# Tuning an antibody against a fungal inhibitor I9 domain

The target was an inhibitor I9 domain-containing protein from Rhizoctonia solani: MARPPQATPTNLAAFIPCLSGTGIPNSYLVKLKASANLDQHLVSVQAQYHNDSPPFVLQYKFNPDLINGYSASMGQSVLKRLQKRSDVEAIYQTCK

The starting antibody Fv, with its heavy and light variable domains: VH: EVQLVQSGAEVKKPGASVKVSCKASGYTFTYYDIYWVRQAPGQGLEWIGEIMPENGSTNFNEKFKSRATLTVDTSTSTAYLELSSLRSEDTAVYYCARDPSGDYWGQGTLVTVSS VL: DIQMTQSPSSLSASVGDRVTITCKASQNIFNSLAWFQQKPGKAPKGLIRSASTLESGVPSRFSGSGSGTDFTLTISSLQPEDFATYYCQQDNSDTTTFGQGTKVEIK

The site spanned two helical stretches of the target, one carrying S44, A47 and Q48, the other Q76, S77, K80, R81 and K84. Around them lay loops holding T10 to L12, D52, S53, and R85 to D87. The surface was mostly polar, with a cluster of positive charge from K80 to R85.

Antibody positions are marked heavy or light and numbered sequentially along each chain, and all other residues are the target's. Every structure and every effect on binding here was computed, not measured.

1. For the variant with heavy Y32F, heavy N55L and light D94E, binding probably improved. Heavy F32 kept the tyrosine's contact with Q48 and added A47, a natural partner for a nonpolar ring. Heavy L55 gave up a hydrogen bond to S86 and lay against R85 and D87. Light E94, a carbon longer than aspartate, still touched L12 but also reached N11 and hydrogen-bonded to the L12 backbone. Elsewhere, heavy D33 gained a salt bridge with R81. All three changes were kept, with no way to divide the credit.

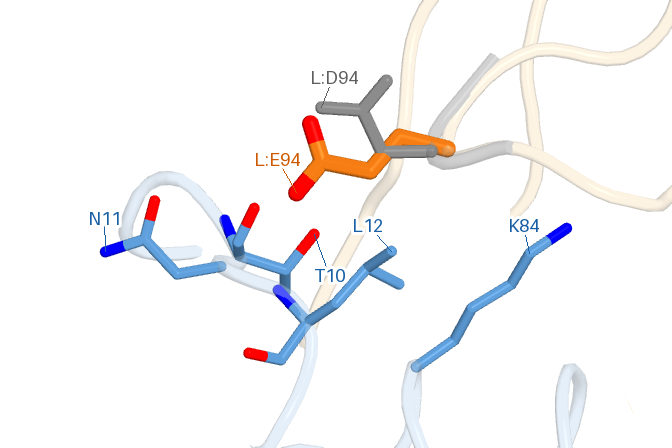
Light D94E beside T10, N11, L12 and K84, with the old side chain gray, the new one orange and target residues blue. Dashes in these pictures mark polar contacts in a single prediction; only those that persist from model to model count as bonds in the text.

2. What light D91L and light N92R did, basically, was sharply reduce predicted binding. Light D91 had formed salt bridges with R81 and K84, and light N92 had rested on K80. The variant could not be placed with confidence. Removing an acid and adding a base plausibly worked against this positive patch, and the pair was dropped.

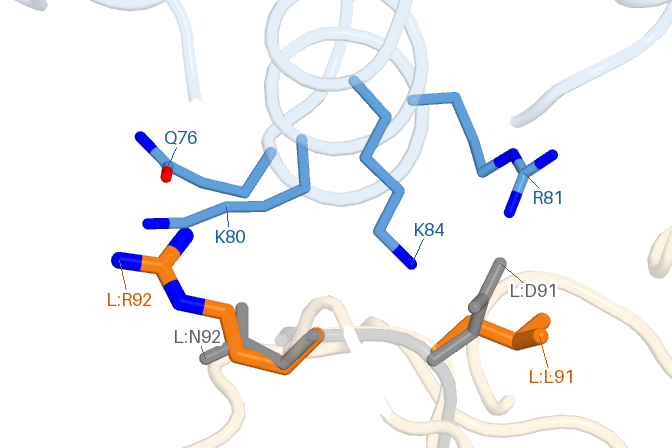
Light D91L and N92R, overlaid on the earlier pose near Q76, K80, R81 and K84.

3. With heavy Y31R and heavy D33N, modelled binding came out far weaker than for the best design so far. Heavy Y31 had covered the nonpolar V43 and A47, while heavy D33 had paired with R81. No reliable pose emerged. Arginine may have suited that small greasy patch poorly, and neutral asparagine could not supply the salt bridge.

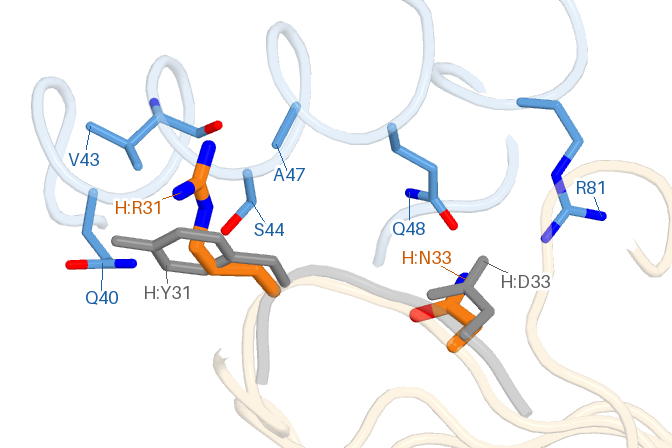
Heavy Y31R and D33N, overlaid on the earlier pose near V43, A47, Q48 and R81.

4. For heavy S57F with light S32N, binding probably deteriorated badly. Both serines had touched the target, heavy S57 through a hydrogen bond to S86 and light S32 by sitting against S77. The new pose was too uncertain to read, though either larger side chain might have crowded its spot.

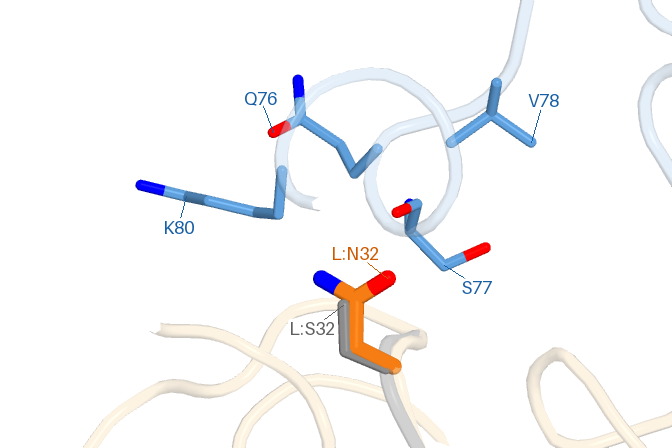
Light S32N, overlaid on the earlier pose near Q76, S77 and K80.

5. The computed effect of heavy F32L and heavy G56D was to reduce binding. Heavy L32 held on to Q48 but lost A47, suggesting that leucine covered less of the helix than the ring had. Heavy position 56 made no lasting contact as either residue, although replacing glycine could have strained the loop. Neither change was kept.

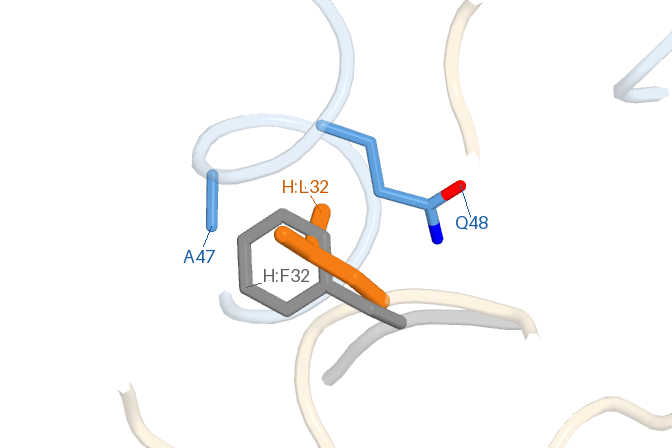
Heavy F32L next to A47 and Q48.

6. With heavy Y31P and light S32V, predicted binding came out stronger. Heavy P31 traded the tyrosine's contacts with V43 and A47 for one with S44, plus a hydrogen bond from its backbone to Q48. Light V32 touched Q76 as well as S77. A stiffer loop and a little more nonpolar surface may have outweighed the hydrogen bonds lost elsewhere, to S86, D52 and the S77 backbone. Both changes were carried forward.

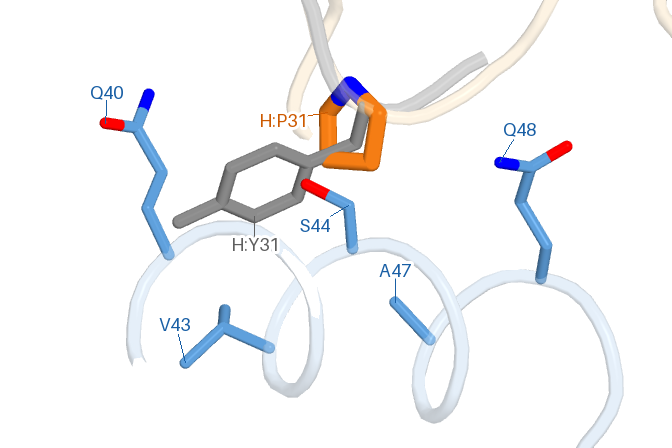
Heavy Y31P alongside V43, S44, A47 and Q48.

7. For the light F30N variant, binding probably stayed about the same. Asparagine rested on Q76 just as phenylalanine had, so that contact did not seem to need a ring. The best design so far kept light F30.

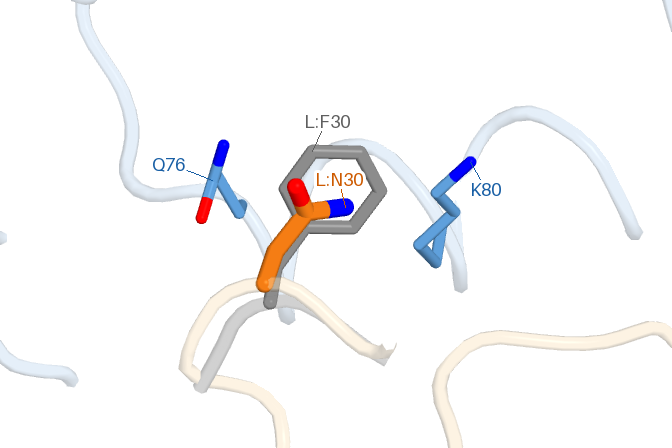
Light F30N near Q76 and K80.

8. What heavy F32Y and light D91Y did was cut predicted binding steeply. Heavy Y32 met Q48 but no longer A47. Light Y91 only grazed S77 and K84, where the aspartate had bridged R81 and K84. Heavy D33 and heavy E50 also lost their salt bridges to R81, and heavy M52 slipped off K84. As in step 2, losing light D91 was a likely cause, but it was not tested alone.

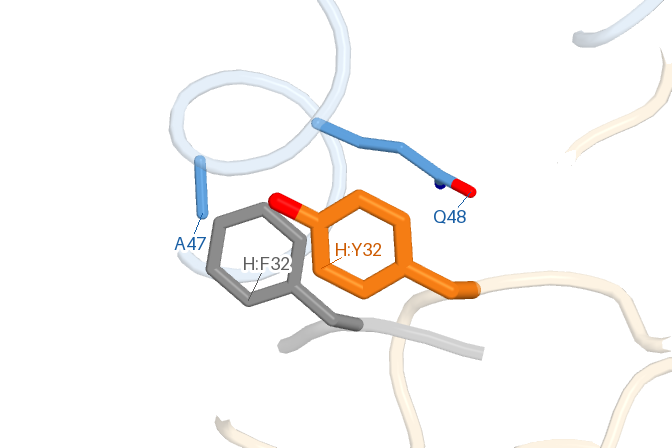
Heavy F32Y next to A47 and Q48.

9. With heavy P31L and light N92Y, modelled binding came out about equal to the best design so far. Heavy L31 kept the proline's contacts and added V43 and A47, while light Y92 lay on K80 as asparagine had. Hydrogen bonds to S86 and K84 appeared elsewhere. The extra contacts brought no clear gain, and the pair was set aside.

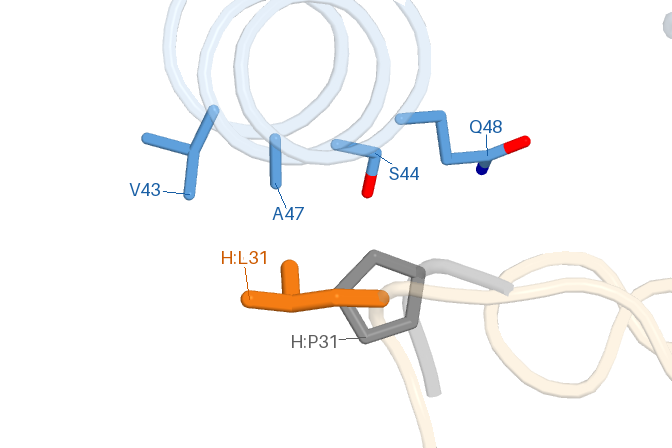
Heavy P31L alongside V43, S44, A47 and Q48.

10. For heavy M52E, heavy P100A and light N92Y, binding probably fell a long way. Heavy M52 had lain against K84 and R85, heavy P100 had lacked a stable contact, and light N92 had touched K80. No trustworthy pose was found. Glutamate might seem a good match for two basic residues, but methionine may have served to cover their hydrocarbon stems, and the new acid would have sat near heavy E50 and E54.

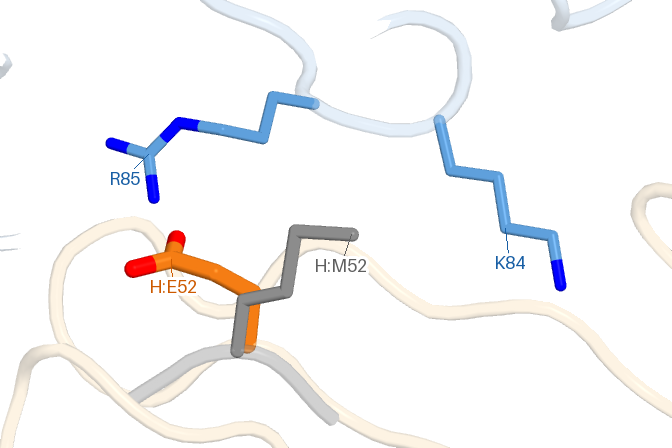
Heavy M52E, overlaid on the earlier pose beside K84 and R85.

11. What light R49Y and light T53S did, by the prediction, was greatly weaken binding, leaving no dependable pose. Light R49, a framework residue, had only brushed D52, and light T53 had only brushed the target's S53. Such faint contacts did not explain the drop, although a positive charge near D52 may have mattered.

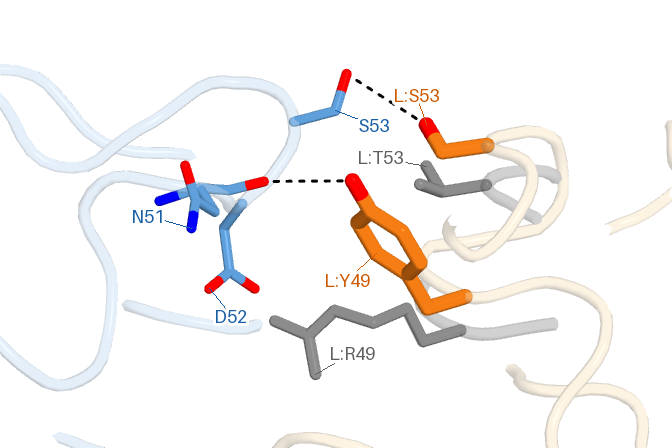
Light R49Y and T53S near the target's N51, D52 and S53.

12. With heavy E54G and light N92Y, computed binding came out stronger. Heavy E54 had hydrogen-bonded to S44 and paired with R85, but had also sat close to the like-charged D87. Glycine shed all of this, perhaps easing repulsion or freeing the loop. Light Y92 stayed on K80. Heavy P31, S57 and N59 gained hydrogen bonds to S44, S86 and the K84 backbone respectively, while heavy M52 left K84 and heavy L55 left R85. Both changes were kept.

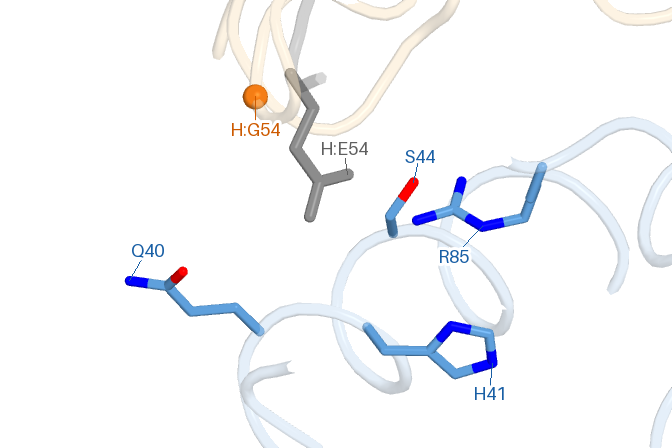
Heavy E54G near Q40, H41, S44 and R85.

13. For heavy N59D with light R49K, binding probably deteriorated severely. Heavy N59 had hydrogen-bonded to the K84 backbone, whereas aspartate, which lacks the amide donor, hardly reached N11 or K84. Light K49 preserved the salt bridge to D52 but lost arginine's contact and hydrogen bond with N51. Both swaps looked conservative, yet each removed a specific bond.

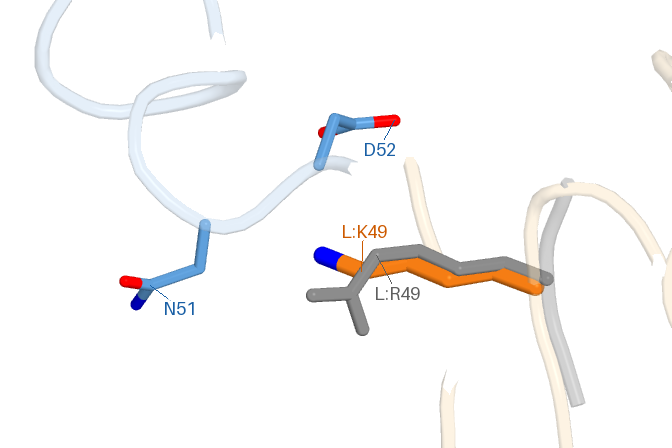
Light R49K beside N51 and D52.

14. What light F30N did on this background was boost predicted binding. The amide now hydrogen-bonded to Q76 as well as resting on it, which phenylalanine could not do. The same change had been neutral in step 7, so the arrival of heavy G54 and light Y92 may have shifted the geometry in its favor. It was adopted.

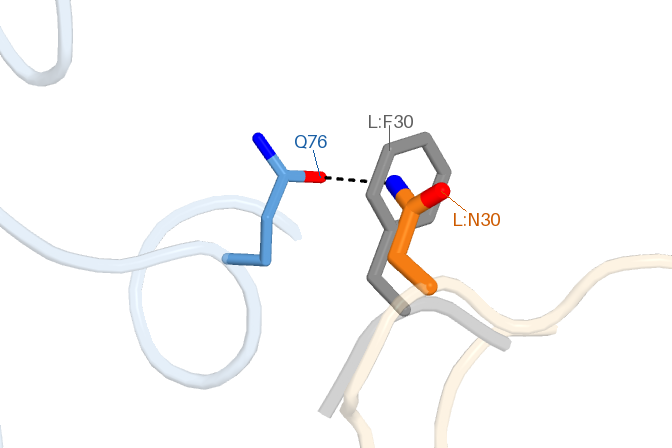
Light F30N beside Q76.

15. With heavy M52L, heavy N59G and light V32A, modelled binding came out far weaker, with no convincing pose. The original residues had touched R85, the K84 backbone, and Q76 and S77, respectively. Each replacement was shorter, so the interface may have loosened in several places at once.

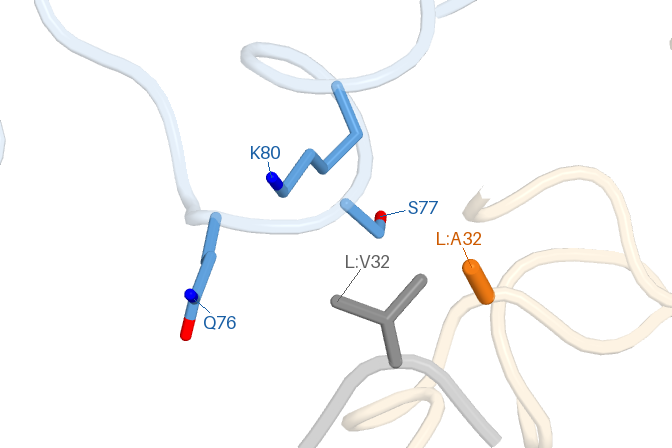
Light V32A near Q76, S77 and K80.

16. For heavy D33Q with light N30M, binding probably dropped steeply, and the pose was unresolved. Methionine could not stand in for the amide that light N30 offered Q76. Heavy D33 had been bonding to Q48 through its backbone, which glutamine could also do, but the change removed an acid that had paired with R81 in earlier models.

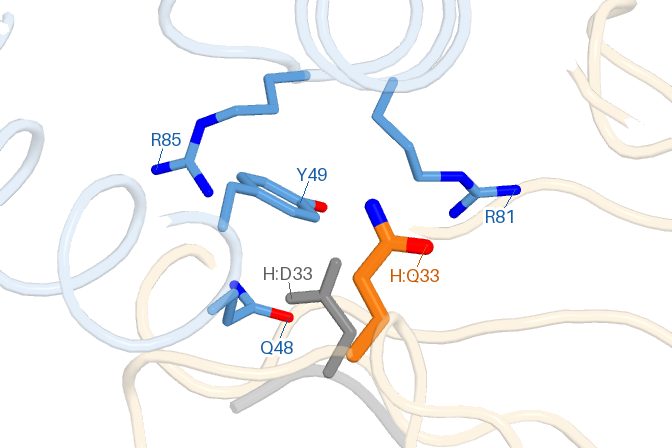
Heavy D33Q, overlaid on the earlier pose near Q48, Y49, R81 and R85.

17. The expected effect of heavy F32R and light S50Q was to reduce binding. Heavy R32 touched A47 but lost Q48. Light Q50 abandoned the serine's hydrogen bond to S77, reaching instead to D52 and the S53 backbone. The heavy D33 bond to Q48 and the light T53 contact with S53 also vanished, so the new contacts apparently did not repay the losses.

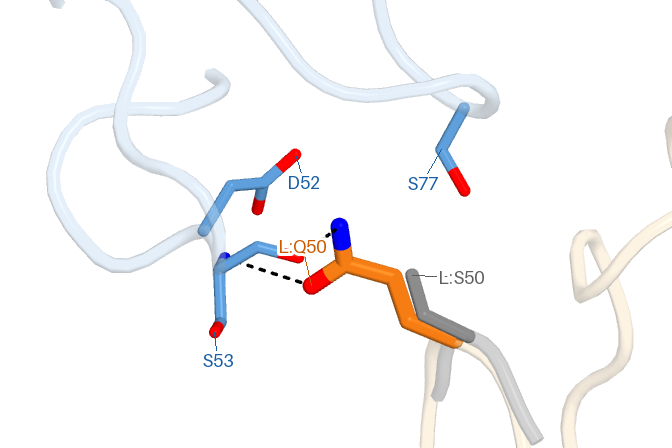
Light S50Q among the target's D52, S53 and S77.

18. With heavy D99L and heavy P100A, predicted binding came out far stronger. Heavy D99 had scarcely touched Q48, and leucine made no lasting contact. Heavy A100 settled on Q48, whereas proline had leaned on R81. Next door, heavy S101 gained hydrogen bonds to the backbone of A47 and Q48, and light E94 picked up N11. Shedding a poorly paired charge and a rigid proline may have let the loop fit the helix. Both were kept, and heavy P100A, also present in step 10, had evidently not been harmful in every setting.

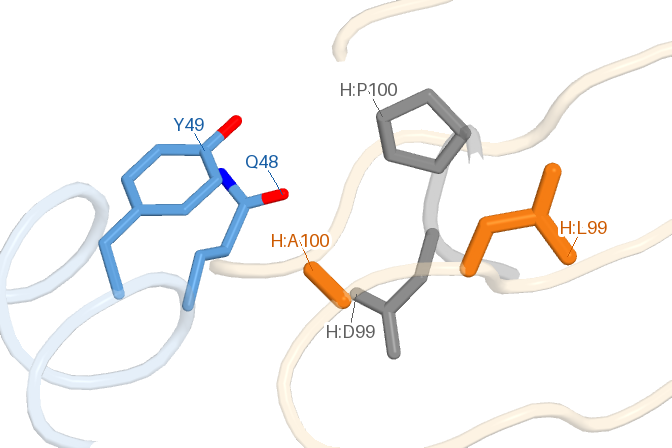
Heavy D99L and P100A near Q48 and Y49, with the old binder overlaid on the new pose.

The best design overall came from step 18, with a confidently modelled interface and far better predicted binding than the start. It carried heavy Y31P, Y32F, E54G, N55L, D99L and P100A, and light F30N, S32V, N92Y and D94E.

Its sequence: VH: EVQLVQSGAEVKKPGASVKVSCKASGYTFTPFDIYWVRQAPGQGLEWIGEIMPGLGSTNFNEKFKSRATLTVDTSTSTAYLELSSLRSEDTAVYYCARLASGDYWGQGTLVTVSS VL: DIQMTQSPSSLSASVGDRVTITCKASQNINNVLAWFQQKPGKAPKGLIRSASTLESGVPSRFSGSGSGTDFTLTISSLQPEDFATYYCQQDYSETTTFGQGTKVEIK

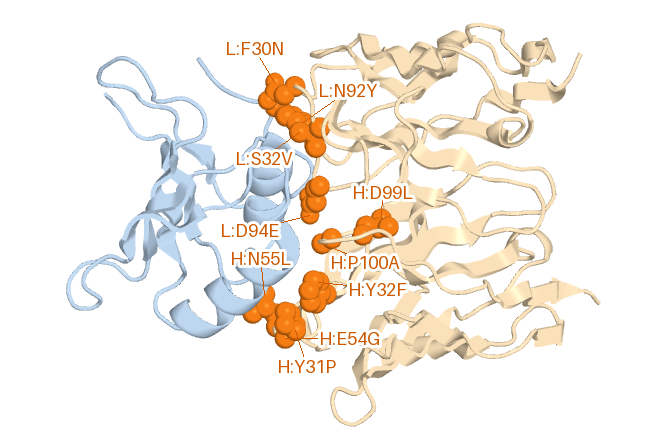
The final complex, with the target pale blue, the binder pale orange and side chains that differ from the start as orange spheres.

So what did this target want? Most changes came in groups, which limits what can be said of any one. The predictions favored acids around the basic helix: light D91 for R81 and K84, and heavy D33 and E50 for R81, supported by heavy Y35. Along S44 to Q48, they favored nonpolar side chains and backbone hydrogen bonds, with proline or leucine at heavy 31, phenylalanine at heavy 32, and heavy L99 and A100 leading into S101.

At the edges, they favored well-placed polar groups: light N30 for Q76, light S50 for S77, light R49 for D52, light E94 for T10 to L12, heavy S57 for S86 and heavy N59 for the K84 backbone. Light V32 and heavy M52 supplied nonpolar cover.

The predictions argued against removing light D91 or heavy D33, and against assuming that a similar side chain would preserve a hydrogen bond. They also gave no support to adding acids indiscriminately, since variants with new ones at heavy 52, 56 or 59 fared worse, while those that shed them at heavy 54 and 99 fared better.